Tuning an antibody Fv against a 4Fe-4S ferredoxin-type domain-containing protein

Our target was a 4Fe-4S ferredoxin-type domain-containing protein, with this sequence: MAIKITDECINCGACEPECPNNAIYDAGAAWRFSDGTGLRGVIDFGEGNTLNAEETQAALSDDIYYIVPDKCTECVGFHDEPQCAAVCPVDCCVDDEDIRESEEELLAKKEWLHLGE

We began with this antibody Fv: VH: EVQLVESGGGLVQPGGSLRLSCAASGFTFSDYLMNWVRQAPGKGLEWVGEIRKAADGSTTHYAESVKGRFTISRDDSKNSLYLQMNSLKTEDTAVYYCARGYQFLLLGQRNKPPEAPWGQGTTVTVSS VL: DIVMTQTPLSLSVTPGQPASISCKSSQSLVMPFLINQLNWVLQKPGQSPQRLIYEASRRDSGVPDRFSGSGSGTDFTLKISRVEAEDVGVYYCMQTKDLTTFGQGTKLEIK

Predicted structure:
């Protein structure tokens, strides 16, 4: 399952540098696919849905640090466990039961995020 | 309330032309890929073609059965989708639907399922 | 073109019993983030088509919980846990990965 940050977050920032994909952002910060990845230019998601990897996207939270699930691999292929959860002093980095991804899917996502590096 | 309303259907002879319209309301039309889909009497659904949003260059794609004869266009200022049908054949007899492509939502943006509305259809009959 | 093959093409079910419809694609429907571009559409008698399931397994708004989609890659299934009279119609799988193509349709009738 993807990782999310709960509202128990104290905004300490310890989790942000631990993400191998730069999936974690400060409260209110806009995010980009290109941050910490090999993604550049236009990404085509099918059905005419496109994004520019270098264009900013709206923050997912104005109040606390947040994890972009589209950039989260649960650290599969990098570490044995999610590093953001390992360092959180309040244990607020938890499984997101609404976003279920298999190990095979997370490995493919890792390869896609870092293609051309 | 998202709505799509097709119009312009009717009876036409083989070799004739007809222009269908689809009026859209309740959403930002320019953000969406649009489709034409048809259904011949007693048959299944058949995709006719698509037109992509303006940000993607409003490019079009067509089923092989209509390529060269049908032209899809859009007018984002009028929230309208069009299907120009030329060189009509009896095989083109069908109910024609317009259907909105859904806007792909990133995983972090999925608070509600995206809508994928279909119009009510307009009937085209190609007969001598 | 991606070919979509449905089985069965016709299904007669006693009310309250489960129903299952299979859809196979000629190519993988997986997109980036492993999203399957597979939809299930129902056309009730005399009505326009309506989408039931998108991304293989996600229910559209207002679709009853008795409908569920599953599968990935090339093999997909729509299940109805307990068929009701209002479920009659023709069910289509529809891929949107490379243009759009439909399966042949599965006509669901009440026995």
């Amino acid at each position: 399952m993807a990782i999310k940050i709960t509202d128990e977050c104290i905004n300490c920032g310890a989790c942000e540098p631990e993400c191998p994909n730069n999936a974690i952002y400060d409260a209110g910060a806009a995010w980009r696919f290109s941050d910490g990845t090999g993604l550049r230019g236009v990404i085509d998601f099918g059905e005419g849905n496109t994004l520019n990897a270098e264009e900013t996207q709206a923050a997912l939270s104005d109040d606390i640090y947040y994890i972009v699930p589209d950039k989260c691999t649960e650290c599969v292929g990098f570490h044995d466990e999610p590093q953001c959860a390992a360092v959180c002093p309040v244990d607020c980095c938890v499984d997101d039961e609404d976003i279920r991804e298999s190990e095979e899917e997370l490995l493919a996502k890792k390869e896609w995020l870092h293609l051309g590096e | 309330e998202v709505q799509l309303v097709e119009s312009g259907g009717g009876l036409v002879q083989p070799g004739g032309s007809l222009r269908l319209s689809c009026a859209a309301s309740g959403f930002t039309f320019s953000d969406y890929l649009m489709n034409w889909v048809r259904q011949a009497p007693g048959k299944g659904l058949e995709w006719v073609g698509e037109i992509r949003k303006a940000a993607d260059g409003s490019t079009t794609h067509y089923a092989e059965s209509v390529k060269g004869r049908f032209t899809i266009s859009r007018d984002d200022s009028k929230n309208s989708l069009y299907l120009q049908m030329n060189s009509l054949k009896t095989e083109d007899t069908a109910v024609y639907y317009c259907a909105r492509g859904y806007q792909f939502l990133l995983l972090g943006q999925r608070n509600k399922p995206p809508e994928a509305p279909w119009g009510q259809g307009t009937t085209v009959t190609v007969s001598s | 073109d991606i070919v979509m093959t449905q089985t069965p093409l016709s299904l007669s079910v006693t009310p309250g019993q489960p129903a299952s419809i299979s859809c196979k694609s000629s190519q993988s429907l997986v997109m980036p983030f492993l999203i399957n571009q597979l939809n299930w559409v129902l056309q009730k008698p005399g009505q326009s088509p309506q989408r039931l399931i998108y991304e293989a397994s996600r229910r559209d708004s207002g679709v009853p919980d008795r409908f569920s989609g599953s599968g990935s890659g090339t093999d997909f299934t729509l299940k109805i846990s307990r068929v009701e009279a209002e479920d009659v119609g023709v069910y289509y799988c529809m891929q949107t990965k490379d243009l759009t193509t439909f399966g042949q349709g599965t006509k669901l009738e009440i026995k």

Every binding verdict here was inferred from predicted structures, and nothing was measured. Numbering runs sequentially along each chain, not by an antibody scheme. Antibody residues carry VH or VL, and bare residue names belong to the target.

The site combined an aromatic patch, made of W31, F33 and F45, with the acids E47 and D70. In the starting model, CDR-H3 lay across the patch and reached P69, D70 and I99. VL F33 rested against F45 and W112, while VH L33, VH Y102 and VL T96 gathered around E47. Each mutant was built on, and compared with, the best design so far, which we called the template.

We first tried VH D56Q, in CDR-H2, where the aspartate only grazed G48. With this replacement, binding was expected to be comparable, so we kept the template. The glutamine settled against G48 and hydrogen-bonded to its backbone, but an exposed bond may earn little more than the bond to water it displaces.

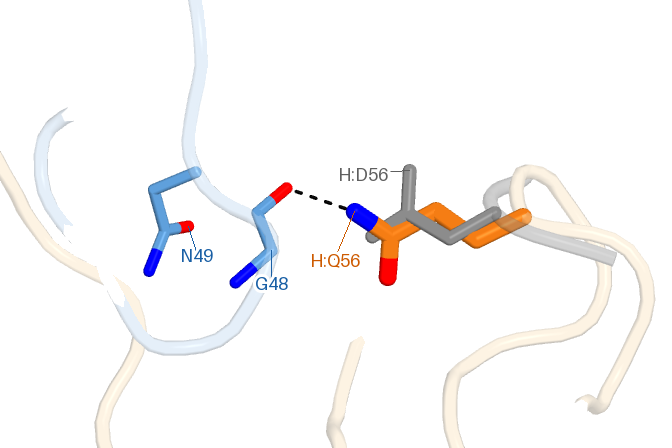
VH D56Q near G48 and N49, with the old binder laid onto the new pose, the old side chain gray, the new one orange and target residues blue. Dashes in these pictures mark polar contacts in a single prediction; the discussion ignores those that don't recur across predictions.

Next came VH L107H + VL M31F. The CDR-H3 leucine touched P69, D70 and I99 and made a backbone hydrogen bond to D70, while the CDR-L1 methionine brushed D44, F45 and G46. The computed call was weakened binding. No reliable pose emerged, and we could not divide the blame between the two replacements.

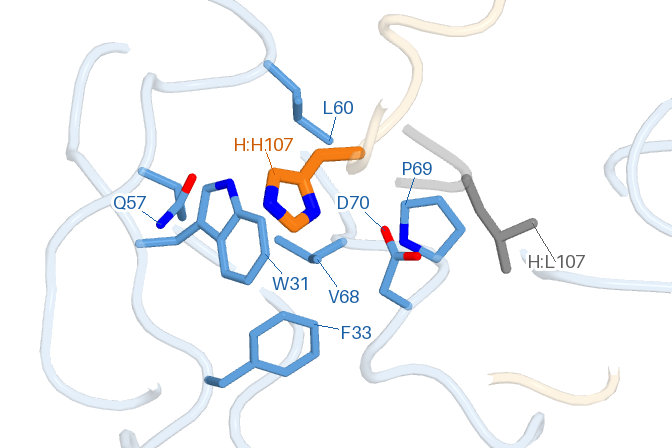
VH L107H, laid onto the template's pose, near L60, P69 and D70.

VH L106T changed a CDR-H3 leucine nestled among W31, F33, F45, L51 and D70. In our screen, it was predicted to weaken binding. The complex could not be modelled with confidence, but threonine is probably too short and polar for this largely hydrophobic pocket.

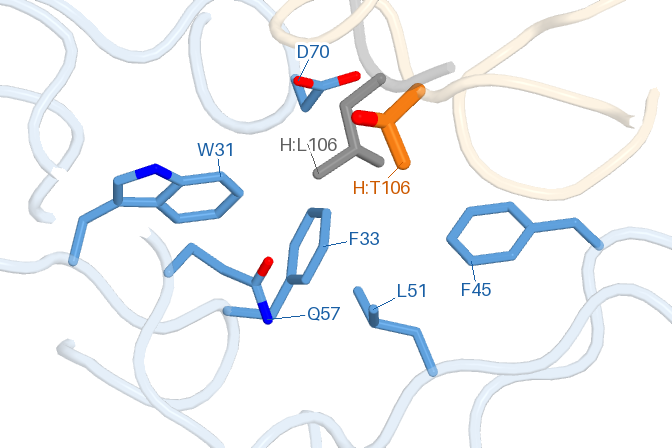
VH L106T among W31, F33, F45 and L51.

VH L106Q offered the same pocket a longer side chain. With glutamine there, predicted binding was again poorer, and the pose was uncertain. Since length did not help, the pocket seemed to want leucine's nonpolar surface.

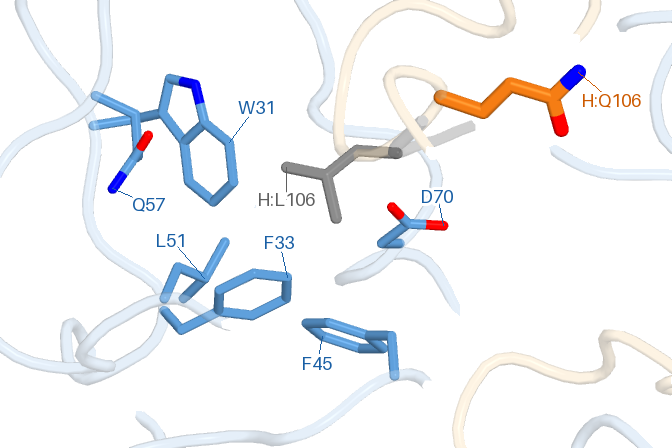
VH L106Q among W31, F33, F45 and L51.

Further along the loop, VH G108S replaced a glycine whose backbone hydrogen-bonded to D70. The modelled verdict was essentially unchanged binding, and the template stayed. Serine kept that bond, added another to D70 and touched L60 and P69. There was apparently room for a small side chain, though little reward for it.

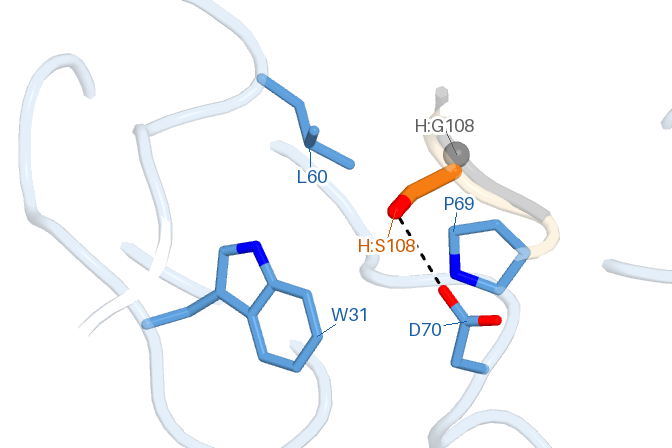
VH G108S beside L60, P69 and D70.

In CDR-L1, VL Q37R replaced a glutamine that scarcely reached F45 and E47. Our screen predicted stronger binding, and this mutant became the template. The arginine formed a salt bridge with E47 and a hydrogen bond to the backbone of F45. Its length and positive charge probably turned a near miss into useful contacts.

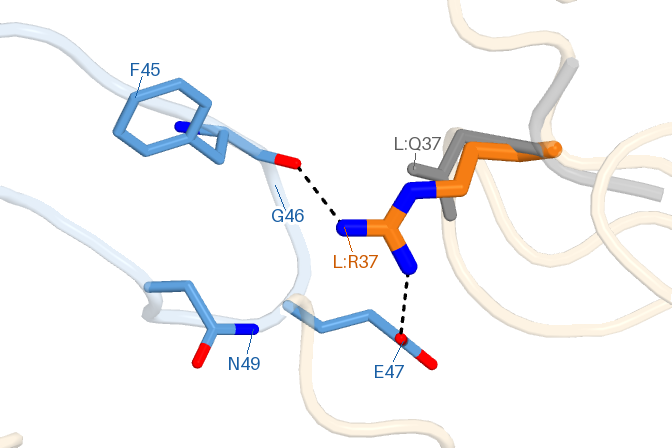
VL Q37R beside F45, G46 and E47.

We then tried VH G108E + VL T96H. The glycine had its backbone bond to D70, and the threonine, in CDR-L3, lay against E47. With both replaced, binding was expected to be far poorer. There was no trustworthy pose to inspect. Repulsion between the new glutamate and D70 was plausible, although the pair alone could not establish that.

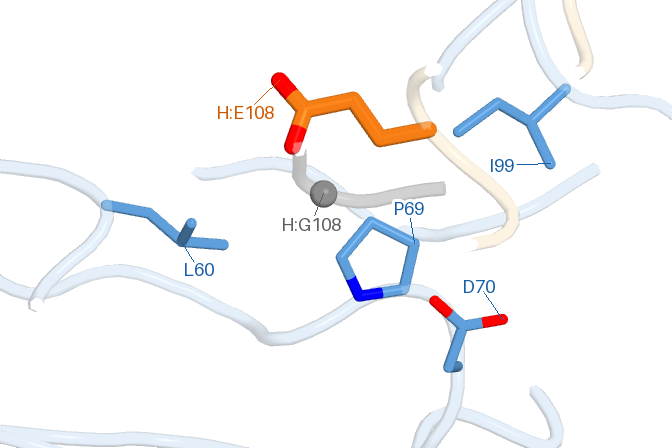
VH G108E near L60, P69, D70 and I99.

VL L34G + VL T96H combined the same replacement beside E47 with removal of a CDR-L1 leucine that leaned on the helical residues E105 and A108. The computed call was greatly improved binding, and both replacements joined VL Q37R in the template. The histidine lay against E47 and hydrogen-bonded to it, while the glycine hardly met the helix. The new bond, less crowding at the helix, or both may have helped, since neither replacement was tested alone. The result also pointed to VH G108E as the likelier problem in the previous mutant.

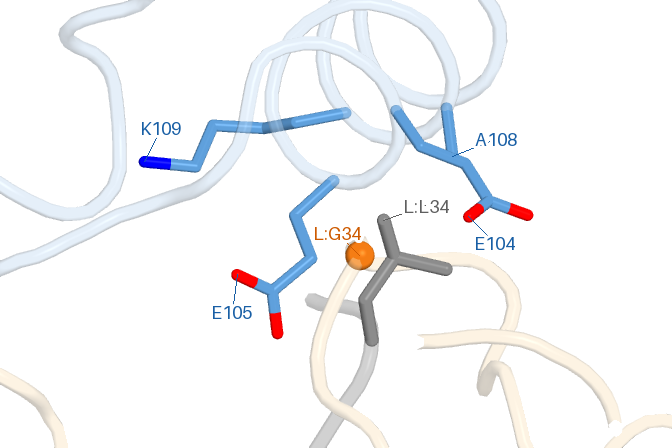
VL L34G facing E105, A108 and K109.

VH F104R + VL G34L changed a CDR-H3 phenylalanine resting on F45 and N49, and restored leucine where glycine skimmed the helix. In our screen, the pair was predicted to weaken binding sharply. The arginine still touched F45 and N49, and the leucine met A108 and K109, but the pose shifted and VL R37 lost its salt bridge to E47. Either the missing ring or the restored bulk could have moved it.

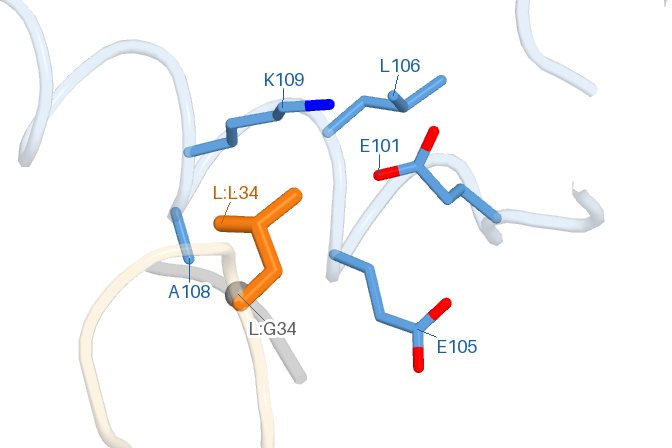
VL G34L facing E105, A108 and K109.

VH F104N, on its own, took that ring away from F45 and N49. With asparagine there, expected binding was much poorer. No dependable pose was found, but the loss suggested that a small amide could not stand in for aromatic packing against F45.

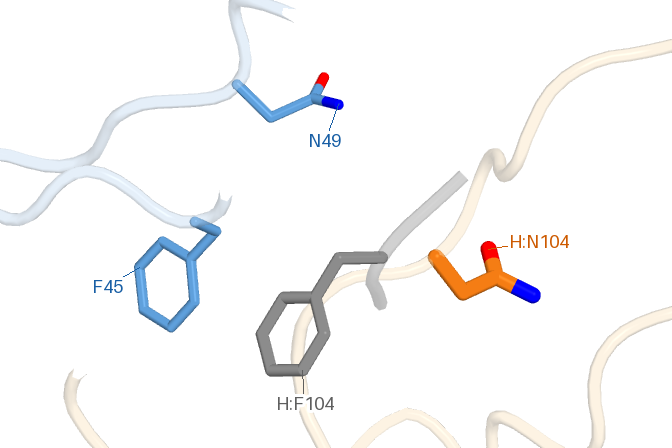
VH F104N beside F45 and N49.

Back in CDR-H2, VH R52G removed an arginine that lay against E47. The modelled verdict was weaker binding. Glycine made no steady contact, and although CDR-H3 gained backbone bonds to N49, VH L106 slipped off F45, and VL P32 and VL F33 left W112. The arginine may therefore have helped seat the wider interface.

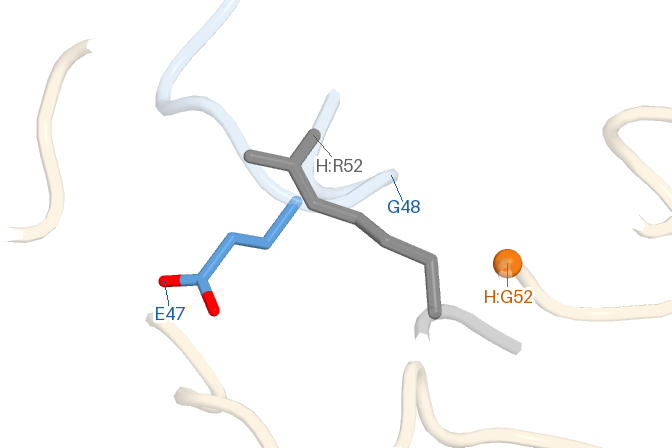
VH R52G near E47 and G48.

VH G108W put the largest side chain on the glycine that bonded to D70. Our screen predicted a large loss of binding. Tryptophan touched L60 and P69, as serine had, but the backbone bond to D70 disappeared and VH L106 lost W31. The bulk probably pushed the loop out of position.

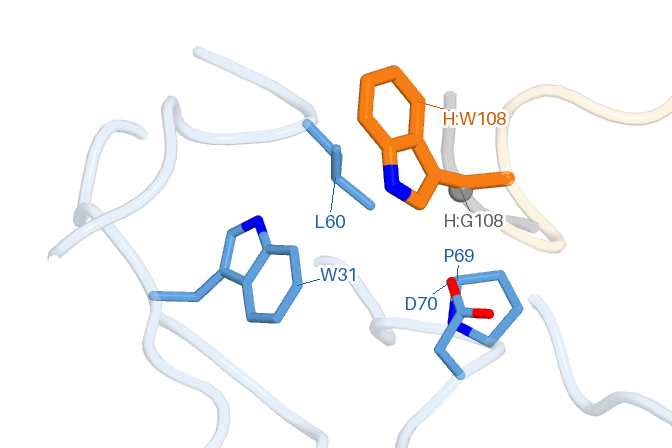
VH G108W among W31, L60, P69 and D70.

VH R52W exchanged the arginine beside E47 for a large, neutral ring. With this replacement, predicted binding was poorer. Tryptophan covered E47 and G48, but VH E50 now sat close to the like-charged E47, and VH L106 again lost F45. Size seemed insufficient, perhaps because the arginine's charge had offset those two acids.

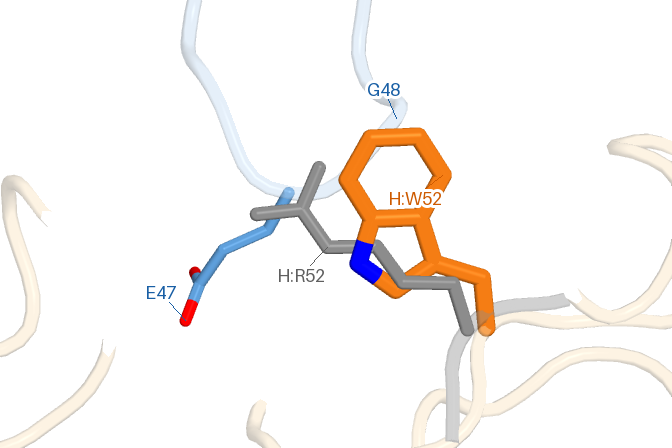
VH R52W near E47 and G48.

VH L107K altered only the leucine that lay on P69, D70 and I99. The computed call was severely weakened binding. Lysine preserved the backbone bond to D70 but lost the packing and formed no salt bridge. Even next to an acid, this position appeared to need a hydrophobic side chain.

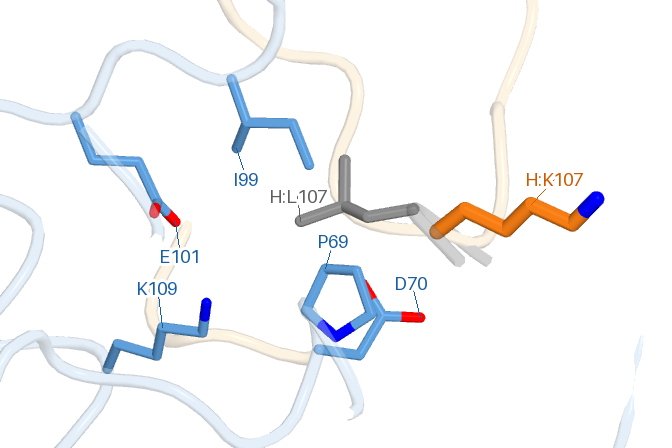
VH L107K near P69, D70 and I99.

VH R52N placed a short amide where arginine had met E47. In our screen, it was predicted to weaken binding greatly. Asparagine only brushed E47, and VH L106 came off F45 once more. That fitted a need for reach and positive charge, although the contacts did not explain why it fared worse than glycine.

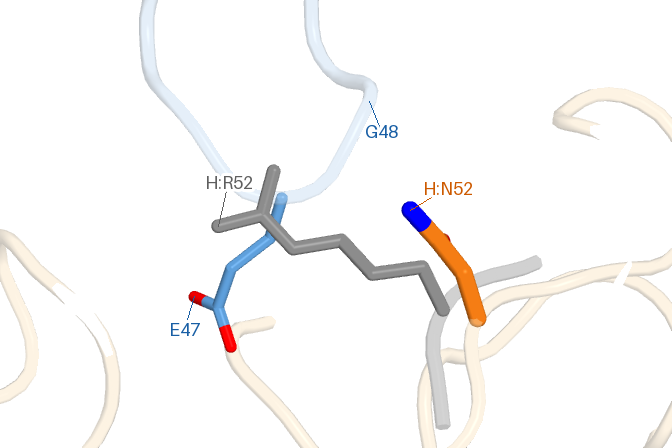
VH R52N near E47 and G48.

VH R52N + VL G34N repeated that replacement beside E47 and also changed the glycine that skimmed E105, A108 and K109. With both made, binding was expected to be far poorer than the template's. VL N34 touched E105, but VH N52 held no stable contact and VH L106 lost F45. The missing arginine could have accounted for this, leaving the effect of VL G34N unclear.

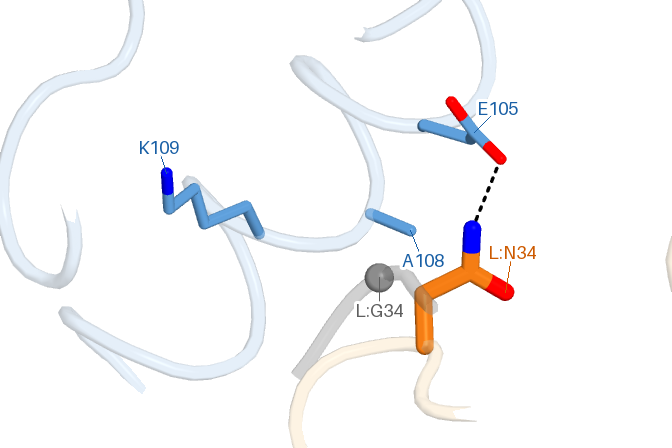
VL G34N facing E105, A108 and K109.

The best design overall was thus VL L34G + VL Q37R + VL T96H. It was predicted to bind far better than the starting antibody, with moderate confidence in its modelled interface. Here is its sequence: VH: EVQLVESGGGLVQPGGSLRLSCAASGFTFSDYLMNWVRQAPGKGLEWVGEIRKAADGSTTHYAESVKGRFTISRDDSKNSLYLQMNSLKTEDTAVYYCARGYQFLLLGQRNKPPEAPWGQGTTVTVSS VL: DIVMTQTPLSLSVTPGQPASISCKSSQSLVMPFGINRLNWVLQKPGQSPQRLIYEASRRDSGVPDRFSGSGSGTDFTLKISRVEAEDVGVYYCMQHKDLTTFGQGTKLEIK

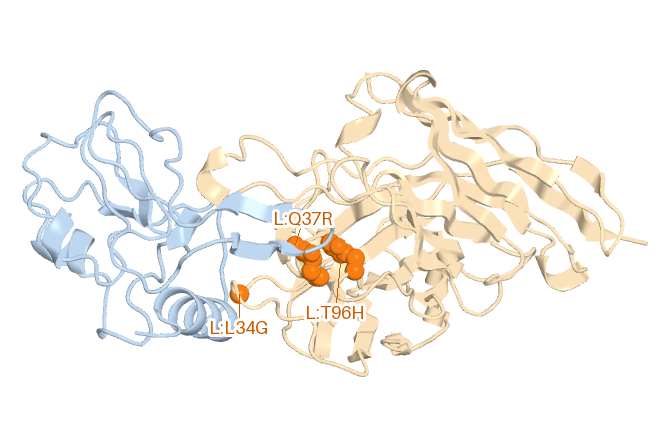
The final complex, with the target pale blue, the antibody pale orange and the replacements VL L34G, VL Q37R and VL T96H as orange spheres.

So what did this target want? The predictions favored a hydrophobic CDR-H3, with an aromatic ring at VH F104 against F45, leucine at VH L106 in the aromatic pocket, and leucine at VH L107 on P69 and I99. They favored glycine or serine at VH position 108, preserving the backbone bond to D70. Around E47, they favored long, positive side chains and hydrogen-bond donors, namely VH R52, VL R37 and VL H96. At the helix, VL P32 and VL F33 rested on W112, and glycine at VL position 34 accompanied the best result, though its own contribution was never isolated.

The predictions argued against polar or charged replacements at the three hydrophobic anchors, against bulk and probably negative charge at VH position 108, and against giving up VH R52. Extra contacts alone were no guarantee of better predicted binding.